User: The target is a biotin/lipoyl-containing protein from Bacilli, possibly one domain of it. Every structure and binding outcome discussed here is computed; nothing has been measured in an experiment.
Target sequence: MPKEIFMPKLSSTMEIGTLLQWFKEEGDSVEIGEPLFEIMTDKINIEVEAYDDGVFLKKYYEADDQIPVNAVIGYIGEANEQVPSEPPAQSDEASSEDSGTSSPSEPYVSTEAAP
Starting antibody Fv, heavy chain (H:) and light chain (L:): VH: QVQLQESGPGLVKPSETLSLTCAVSGYSIFIDNILGWIRQPPGKGLEWIGSIVSLEHTGYNPSLKSRVTISVDTSKNQFSLKLSSVTAADTAVYYCAGRDIDDPESENWGQGTLVTVSS VL: QSVLTQPPSVSAAPGQKVTISCSGSSSNIGSEGVSWYQQLPGTAPKKLIYDNNKRPSGIPDRFSGSKSGTSATLGITGLQTGDEADYYCGTTKHSNKWVFGGGTKLEIK

Folding the sequences together gives this model.
Amino acid sequence: MPKEIFMPKLSSTMEIGTLLQWFKEEGDSVEIGEPLFEIMTDKINIEVEAYDDGVFLKKYYEADDQIPVNAVIGYIGEANEQVPSEPPAQSDEASSEDSGTSSPSEPYVSTEAAP
Amino acid sequence: QVQLQESGPGLVKPSETLSLTCAVSGYSIFIDNILGWIRQPPGKGLEWIGSIVSLEHTGYNPSLKSRVTISVDTSKNQFSLKLSSVTAADTAVYYCAGRDIDDPESENWGQGTLVTVSS
Amino acid sequence: QSVLTQPPSVSAAPGQKVTISCSGSSSNIGSEGVSWYQQLPGTAPKKLIYDNNKRPSGIPDRFSGSKSGTSATLGITGLQTGDEADYYCGTTKHSNKWVFGGGTKLEIK
């Protein structure tokens, strides 16, 4: 299964982030801990590192795009793995919101993985 | 009143792991926080070690990245630094620091703790 | 090997003014706000300036900051003996990739 890349929620009031740049191109190899993309809010900039190893399969957005929190912005997976041509639908609505978005499993603690 | 306080061993042997904890009082650690570790070798300048943003987004100084882990324990209202395989070059005053993403002017630093790496 | 370059030291007499420079690049000073920190002897650094020219509450207006292109400047007027400290510039708005300058020692003679 390909792994979703999300626009992260960086503060309790954040609704939208701006993509500043990607550090990888589709087809590139990605290792956990490598910079993957940079985002900006009105308060901070942050480089988001990869949580998954694999191949960068798909990006749905470009620099300067404004993207809702939790939107799927790309995929990492095995080479030639199939991914949607358009970003998966997002929903704020209660009845379908959890089923449409997968969450990272470990949000509070960096893995015991080395630097 | 916000206070950050470093704690941990002041003396660490070469090749071992330096481990420090920063206790936060005056607020609860949550998603809006930027929490960082900075060090200063005696007589030298400030060196950023790493930060954790919004409880999970880490960044590390590239020169240290292979040896550094930063983590948060929200149940204890603390965050931690581990630096593995230390040498005498890691002797420094270690500071923890924190700020709120939505309040860029405010920033709190601990007093610093000297860690000496020596046999 | 500091990415941000500051003079190692500056000196001035009480009551005078001084400026401290910070040189960087388009990837740091040119792309985000600059902070300045004061470190009095034996203490932790204290933020003096953020977002190039803004002062946190409690910082007197004799401390000022500016930025032009890829360079930043801290200005201090009405120098007092208590201003003797190390001063650091930094690009610390990028929350998980902080950069500090090498520091400038201000001596009050």
């Amino acid at each position: 299964m390909p792994k979703e890349i999300f626009m992260p929620k960086l503060s309790s009031t954040m609704e939208i982030g701006t993509l500043l740049q990607w550090f990888k191109e589709e087809g590139d190899s990605v290792e956990i801990g490598e910079p993957l993309f940079e985002i900006m809010t009105d308060k901070i900039n942050i480089e988001v590192e990869a949580y998954d190893d694999g191949v960068f399969l798909k990006k749905y957005y470009e620099a300067d795009d404004q993207i809702p929190v939790n939107a799927v912005i790309g995929y990492i997976g095995e080479a030639n793995e199939q991914v949607p041509s358009e970003p998966p639908a997002q929903s704020d609505e209660a009845s379908s919101e959890d089923s449409g978005t997968s969450s990272p499993s470990e949000p509070y603690v960096s893995t015991e993985a080395a630097p | 009143q916000v206070q950050l306080q470093e704690s941990g061993p002041g003396l660490v042997k070469p090749s071992e792991t330096l481990s420090l904890t920063c206790a936060v009082s005056g607020y609860s650690i949550f998603i809006d926080n930027i929490l960082g570790w900075i060090r200063q070798p005696p007589g030298k300048g400030l060196e950023w070690i790493g930060s954790i943003v919004s409880l999970e987004h880490t960044g590390y100084n590239p020169s240290l990245k292979s040896r550094v882990t930063i983590s948060v324990d929200t149940s204890k209202n603390q965050f931690s630094l581990k630096l593995s395989s230390v040498t005498a070059a890691d002797t420094a005053v270690y500071y923890c620091a924190g700020r709120d993403i939505d309040d860029p002017e405010s920033e709190n630093w601990g007093q610093g703790t000297l860690v000496t790496v020596s046999s | 090997q500091s990415v941000l370059t500051q003079p190692p030291s500056v000196s001035a007499a009480p009551g005078q003014k001084v400026t401290i420079s910070c040189s960087g690049s388009s990837s740091n000073i040119g792309s985000e706000g600059v902070s300045w920190y004061q470190q009095l002897p034996g203490t932790a650094p204290k933020k003096l300036i953020y977002d190039n020219n803004k002062r946190p509450s409690g910082i007197p207006d004799r401390f000022s900051g500016s930025k032009s292109g890829t360079s930043a400047t801290l200005g201090i007027t009405g120098l007092q003996t208590g201003d003797e400290a190390d001063y650091y510039c930094g690009t610390t708005k990028h929350s998980n990739k902080w950069v500090f300058g090498g520091g400038t020692k201000l001596e009050i003679k």
Numbering runs sequentially along each chain, and residues without a prefix are the target's. Is the set of edits T to H at position H:58, D to R at position H:102 and S to L at position L:95 tolerated without loss of predicted affinity?

Model: No, predicted affinity drops sharply, and the starting design stays the current lead. In it, L:S95 in CDR-L3 pairs backbone to backbone with N45. H:T58 in CDR-H2 only grazes E49, and H:D102 in CDR-H3 lies loosely near S11, T13 and K43. The mutant gets no reliable predicted pose, so its contacts can't be read. Charge may contribute, since R at H:102 would bring a positive group near K43, but the edits came together and none can be singled out.

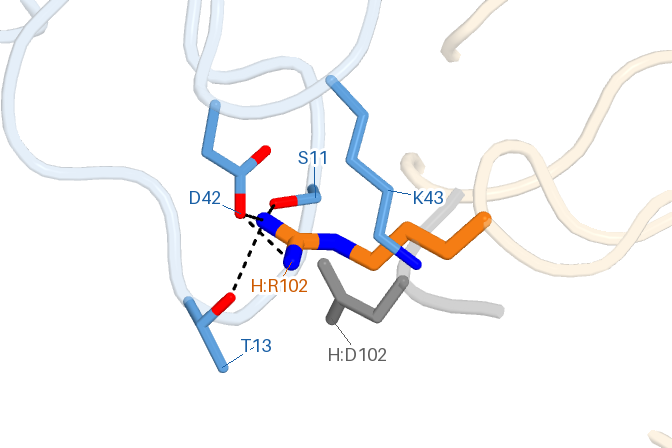
D to R at position H:102, with the old side chain gray, the new one orange and the target's S11, T13, D42 and K43 blue. These views use one predicted model apiece and draw its polar contacts as dashes; the description keeps to bonds found in a majority of the models.

User: I wonder if you could help me understand the effect of V to N at position H:53, S to L at position H:54 and K to L at position L:93 on how well the binder recognises the target.

Model: Predicted recognition suffers badly, so the lead is unchanged. H:V53 packs against I46, and its CDR-H2 neighbour H:S54 touches L10 while its side chain hydrogen-bonds to L10's backbone. L:K93 in CDR-L3 lies against I44. Once more the model can't place the mutant with confidence. L at H:54 has no polar group to replace the hydrogen bond, which may be part of the problem.

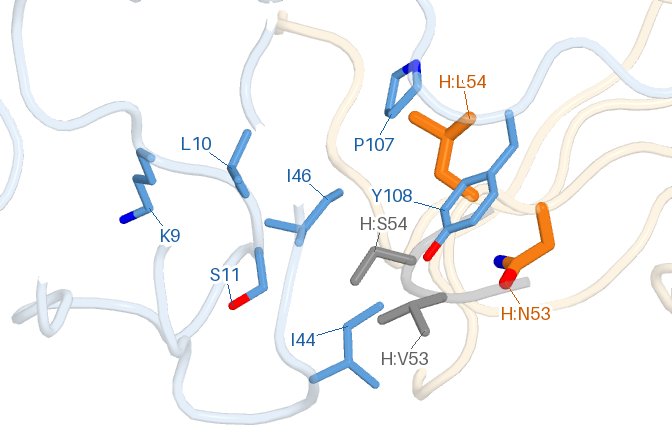
S to L at position H:54 and V to N at position H:53, near the target's K9, L10, S11, I44, I46, P107 and Y108.

User: Is the mutant with F to S at position H:30, H to Y at position H:57 and S to A at position L:95 worse at binding than the current lead?

Model: No, it's predicted to be better, and all three edits carry forward. H:H57 packs on P8, L10 and I46 and hydrogen-bonds to Y51. Y keeps that packing and adds V48 and Y51, though the hydrogen bond goes. L:A95 keeps the backbone pairing with N45 and now also packs on I44. H:30 has no steady contact either way. The pose shifts too: H:I101 gains S11 but loses K43, and H:D102 gains a hydrogen bond to T13. Y's larger aromatic ring probably suits this mostly greasy patch, but the gain belongs to the set.

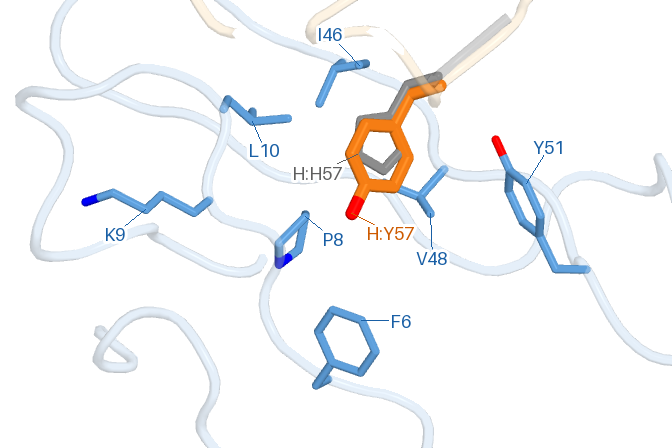
H to Y at position H:57, with the target's F6, P8, K9, L10, I46, V48 and Y51.

User: Does the mutant with I to V at position H:31, S to M at position H:54 and Y back to H at position H:57 bind the target less well than the current lead?

Model: Yes, far less well by prediction, and it is dropped. In the lead, H:I31 in CDR-H1 packs on K9, H:S54 holds L10, and H:Y57 covers P8, L10, I46, V48 and Y51. No trustworthy pose comes back for the mutant. H served at H:57 in the starting design, so its return alone seems unlikely to explain so large a fall. M's inability to replace the hydrogen bond from H:S54 is one possible factor.

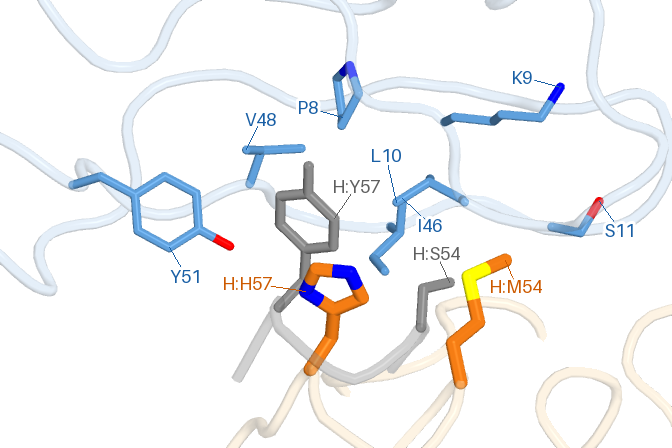
Y to H at position H:57 and S to M at position H:54, with the target's P8, K9, L10, S11, I46, V48 and Y51.

User: Would the mutant with E to Q at position H:56, D to E at position H:102 and N to R at position L:96 bind the target less well than the current lead?

Model: Yes, much less well in the prediction, so the lead stands. H:E56 packs on Y51 and hydrogen-bonds to it through its own backbone; Q merely grazes it. E at H:102 keeps the hydrogen bond to T13 and adds one to S11. L:N96 packs on I46, and its side chain hydrogen-bonds to E47's backbone, whereas R only skims E47 and E49. Elsewhere, H:K65 loses its salt bridge with E49 and its hydrogen bond to G33's backbone. R is much longer than N, so it may simply fit poorly there.

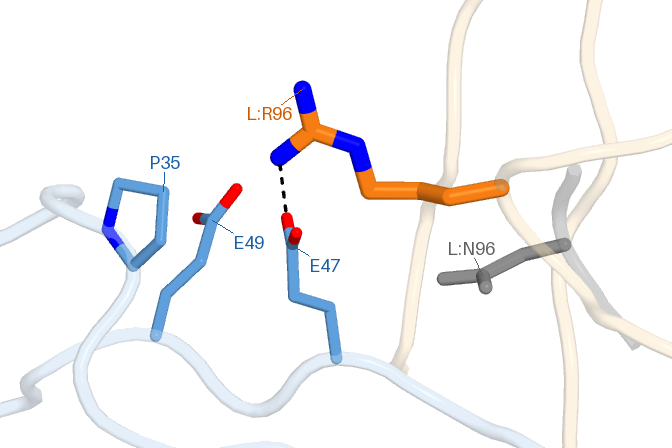
N to R at position L:96, the old binder laid onto the new pose, with the target's P35, E47 and E49.

User: Are S to M at position H:54, Y to L at position H:57 and I to T at position H:101 tolerated without loss of predicted affinity?

Model: No, the predicted loss is large, and the lead is kept. H:S54 and H:Y57 hold the contacts already described, while H:I101 in CDR-H3 packs on S11 and I44. The mutant's placement is too uncertain to show what replaces them. T is smaller and more polar than I, so it would probably pack less well against I44, though the other two edits may matter as much.

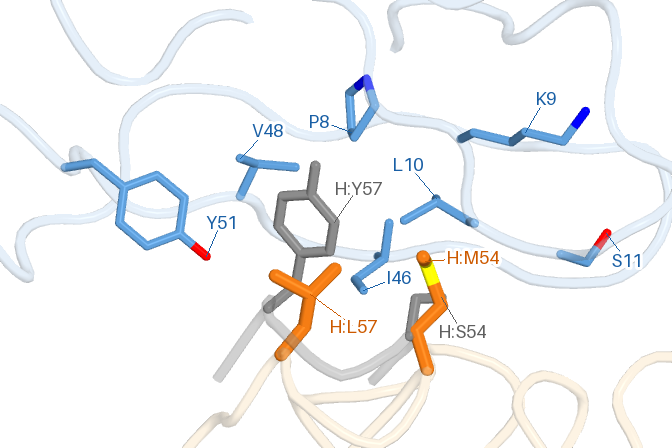
Y to L at position H:57 and S to M at position H:54, with the target's P8, K9, L10, S11, I46, V48 and Y51.

User: I wonder if you could help me understand the effect of I to E at position H:31, I to V at position H:101 and A to I at position L:95 on how well the binder recognises the target.

Model: Recognition is predicted to suffer, plainly though not drastically, and the lead remains. E at H:31 gives up the packing on K9 and only brushes L10 and S11. V at H:101 still packs on S11 and I44, and I at L:95 keeps both I44 and the backbone pairing with N45. The pose shifts, and H:Y57 loses Y51. E might look like a partner for K9, but no salt bridge appears, so lost packing is the likelier cost.

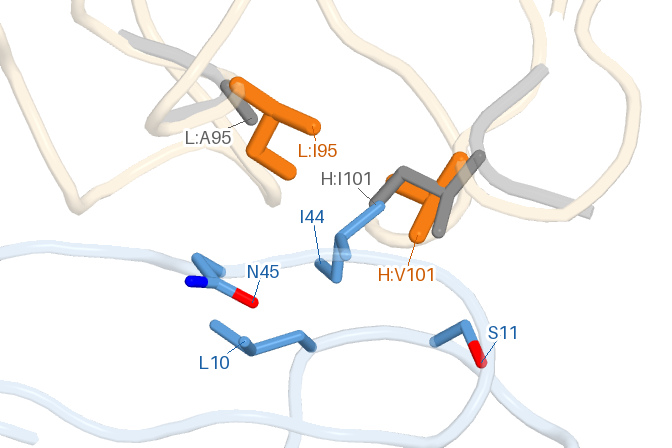
I to V at position H:101 and A to I at position L:95, the old binder laid onto the new pose, with the target's L10, S11, I44 and N45.

User: Is the mutant with D to W at position H:32, I to T at position H:34 and D to E at position H:102 worse at binding than the current lead?

Model: Yes, predicted to be far worse, so nothing carries over. H:D32 packs on S11 and hydrogen-bonds to S12, both side chain and backbone. W packs on L10, S11 and S12 but makes neither hydrogen bond. H:I34 loses its faint touch on I44. E at H:102 hydrogen-bonds to S12 instead of T13, and H:I101 drops S11. Bulky W probably can't stand in for small, charged D beside these polar residues.

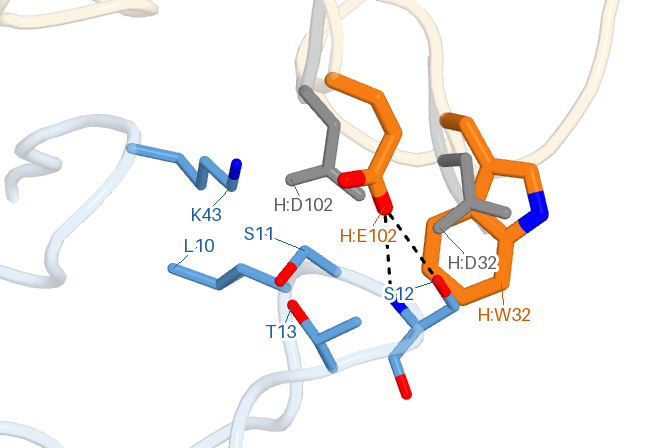
D to W at position H:32 and D to E at position H:102, with the target's L10, S11, S12, T13 and K43.

User: Does the mutant with D to E at position H:102, P to A at position H:104 and H to S at position L:94 bind the target less well than the current lead?

Model: No, it's predicted to bind better, and it becomes the current lead with all three edits. E at H:102 keeps the hydrogen bond to T13, packs on it, and adds a hydrogen bond to S11 and a salt bridge with K43. L:H94 had a hydrogen bond to E38 and packed on E38, N45, I46 and E47; S keeps only I46. H:104 has no steady contact before or after. H:D32 also gains packing on S12, and H:I101 regains K43. E's longer acidic side chain may reach K43 more easily, but the same edit sat in two mutants that fell far behind, so it doesn't guarantee a gain.

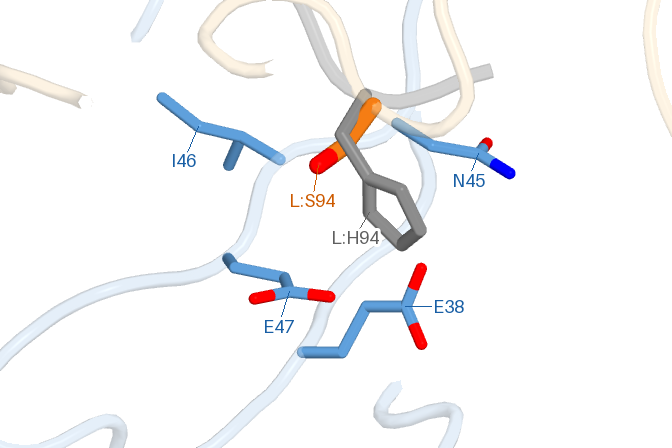
H to S at position L:94, with the target's E38, N45, I46 and E47.

User: Would the mutant with I to G at position H:31, Y to M at position H:57 and T to S at position H:58 bind the target less well than the current lead?

Model: Yes, far less well, the model predicts, and the lead stays. H:I31 now packs on K9, S11 and S12; G only grazes L10 and S11. M at H:57 holds P8, L10 and I46 but loses V48 and Y51. S at H:58 still brushes E49, no longer Y51. L:K93 gains I44, which evidently doesn't compensate. G has no side chain to pack with and M has no ring, so both may cost contact.

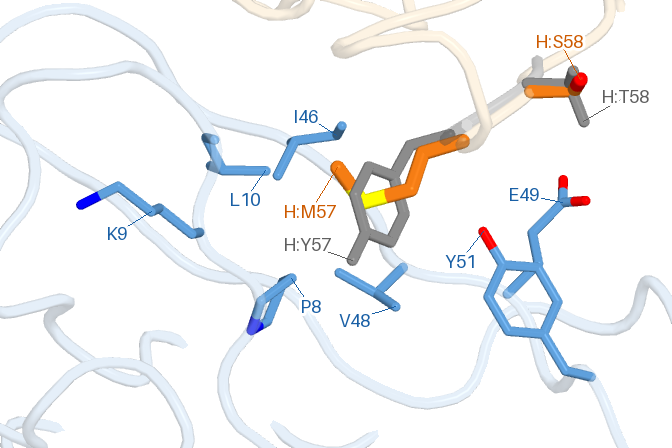
Y to M at position H:57 and T to S at position H:58, with the target's P8, K9, L10, I46, V48, E49 and Y51.

User: Are I to L at position H:31, I to A at position H:34 and N to M at position L:96 tolerated without loss of predicted affinity?

Model: No, affinity is predicted to fall heavily, and the lead holds. H:I31 packs on K9, S11 and S12, H:I34 touches I44 lightly, and L:N96 joins I46 to E47's backbone. The mutant's pose is too unsure to interpret. M can't replace the hydrogen bond from N's side chain, which is a reasonable suspect; L for I is a milder change on paper.

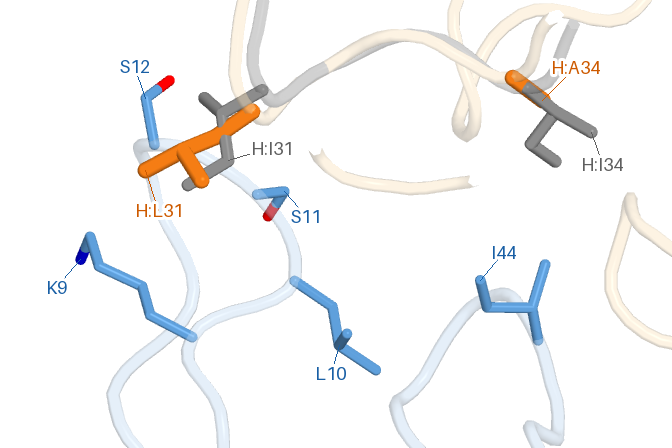
I to L at position H:31 and I to A at position H:34, with the target's K9, L10, S11, S12 and I44.

User: I wonder if you could help me understand the effect of S to D at position H:54, I to F at position H:101 and K to V at position L:97 on how well the binder recognises the target.

Model: Predicted recognition suffers greatly, leaving the lead in place. H:S54 holds L10, H:I101 packs on S11, K43 and I44, and L:K97 forms a salt bridge with E47. None of the replacements can be located reliably. V carries no charge, so the salt bridge must go; how much of the loss that explains is unknown.

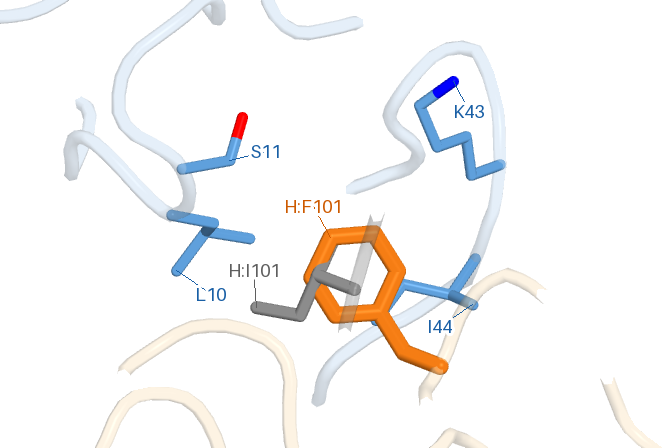
I to F at position H:101, with the target's L10, S11, K43 and I44.

User: Is the mutant with S to K at position H:54, I to E at position H:101 and K to N at position L:97 worse at binding than the current lead?

Model: Yes, much worse by prediction, and it is set aside. K at H:54 packs on L10 and I46 but loses the hydrogen bond to L10's backbone. E at H:101 keeps K43 and I44 but not S11. N at L:97 hydrogen-bonds to E47 and packs on it, without the salt bridge. The pose shifts, and H:I31 loses all its packing. Neutral N is probably a weaker partner for acidic E47 than K.

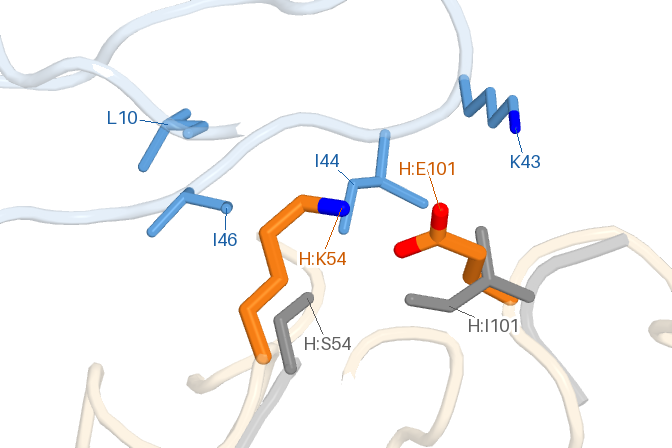
I to E at position H:101 and S to K at position H:54, the old binder laid onto the new pose, with the target's L10, K43, I44 and I46.

User: Does the mutant with I to R at position H:31, I to T at position H:34 and I to L at position H:101 bind the target less well than the current lead?

Model: Yes, far less well in the prediction, so the lead is untouched. R at H:31 only skims L10, T at H:34 touches nothing steadily, and L at H:101 keeps I44 but loses S11 and K43. H:D32 stops packing on S12, and H:E102 loses its salt bridge with K43. Placing positive R near K9 is probably unfavorable.

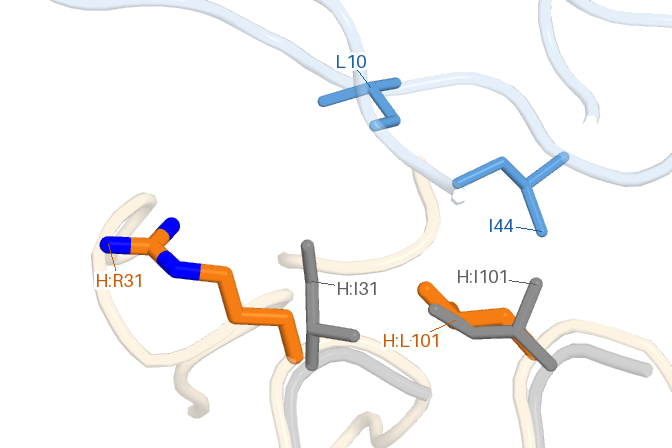
I to L at position H:101 and I to R at position H:31, the old binder laid onto the new pose, with the target's L10 and I44.

User: Would the mutant with Y to K at position H:57, K to L at position L:93 and S to M at position L:94 bind the target less well than the current lead?

Model: Yes, it's predicted to bind far less well, and the lead continues. H:Y57 spans P8, L10, I46, V48 and Y51, L:S94 packs on I46, and L:K93 just grazes E38 and N45. The mutant's pose isn't dependable. K is charged and lacks a ring, so it probably makes a poor substitute for Y on that patch.

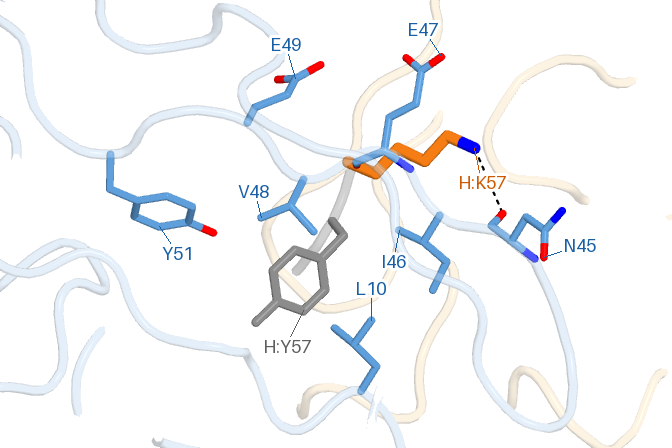
Y to K at position H:57, with the target's L10, N45, I46, E47, V48, E49 and Y51.

User: Are I to A at position H:34, R to G at position H:99 and I to V at position H:101 tolerated without loss of predicted affinity?

Model: No, some predicted affinity is lost, a plain drop rather than a collapse, and the lead stays. H:I34 and H:R99 each touch I44 lightly; A and G don't hold it. V at H:101 keeps I44 but loses S11 and K43, and H:E102 loses its salt bridge with K43 and its hydrogen bond to T13. Three smaller side chains probably leave this part of the interface less well filled.

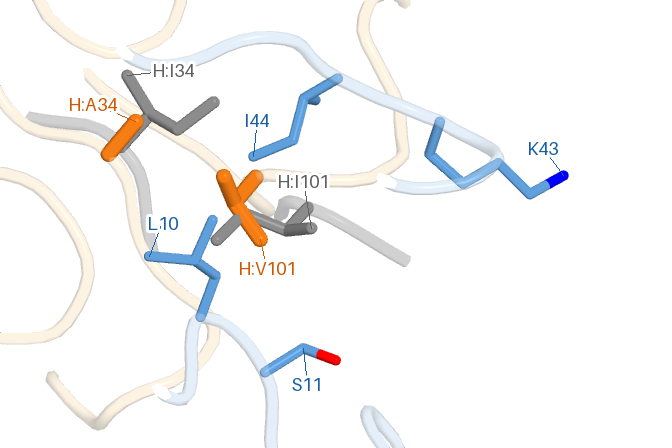
I to V at position H:101 and I to A at position H:34, with the target's L10, S11, K43 and I44.

User: I wonder if you could help me understand the effect of Y to L at position H:57, A to L at position L:95 and K to F at position L:97 on how well the binder recognises the target.

Model: Predicted recognition suffers severely, and the lead is kept. The edits hit H:Y57's broad packing, L:A95's contact with I44 and pairing with N45, and L:K97's salt bridge with E47. With no confident placement, the new contacts stay unknown. F can't form that salt bridge, which may be one cost among several.

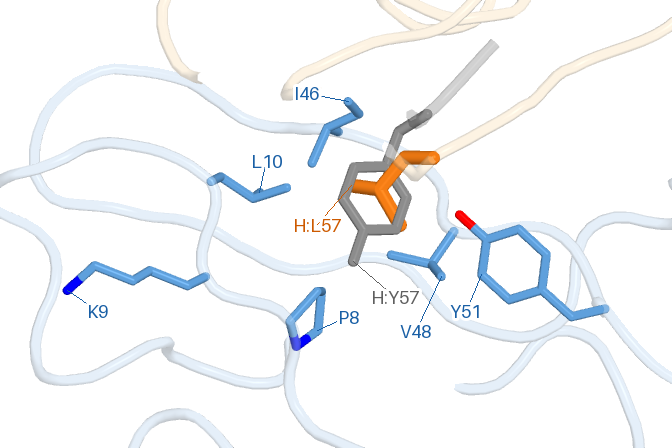
Y to L at position H:57, with the target's P8, K9, L10, I46, V48 and Y51.

User: Which design comes out best overall?

Model: The current lead, predicted to be far better than the starting design. It carries S at H:30, Y at H:57, E at H:102, A at H:104, S at L:94 and A at L:95.
Final design, heavy then light chain: VH: QVQLQESGPGLVKPSETLSLTCAVSGYSISIDNILGWIRQPPGKGLEWIGSIVSLEYTGYNPSLKSRVTISVDTSKNQFSLKLSSVTAADTAVYYCAGRDIEDAESENWGQGTLVTVSS VL: QSVLTQPPSVSAAPGQKVTISCSGSSSNIGSEGVSWYQQLPGTAPKKLIYDNNKRPSGIPDRFSGSKSGTSATLGITGLQTGDEADYYCGTTKSANKWVFGGGTKLEIK

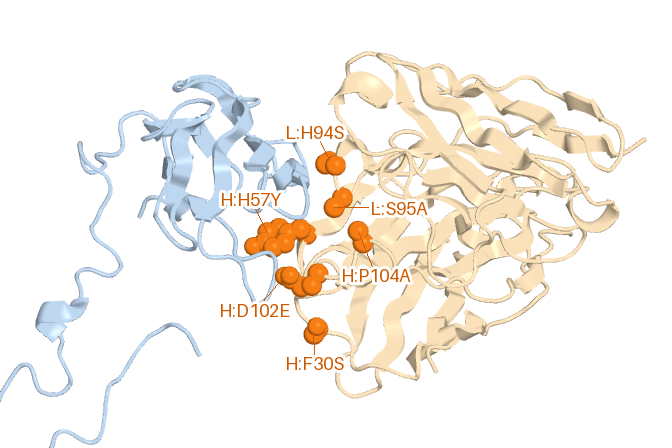
The whole final complex, target pale blue and binder pale orange, with the side chains that differ from the start as orange spheres.

User: So what does this target want from a binder?

Model: The predictions favor a greasy centre ringed by polar and charged contacts. At H:57, they favor an aromatic Y over P8, L10, I46, V48 and Y51; mutants with H, L, M or K there all fell far behind, always alongside other edits. I at H:31 and H:101 looks worth keeping: every mutant changing either one lost ground, with V at H:101 appearing in the two milder losses. Keep a small S at H:54 to hold L10's backbone, and D at H:32 for S12.

For charge, K at L:97 suits E47, H:K65 pairs with E49, and E at H:102 can pair with K43, though its benefit depends on the edits around it. On the light chain, N at L:96 serves I46 and E47's backbone, S at L:94 is enough beside I46, and small A at L:95 fits next to I44 and N45. Avoid bulky or charged swaps at these positions, and positive charge near K9 or K43. Because edits were always made in threes, these are leanings rather than proven rules for single residues.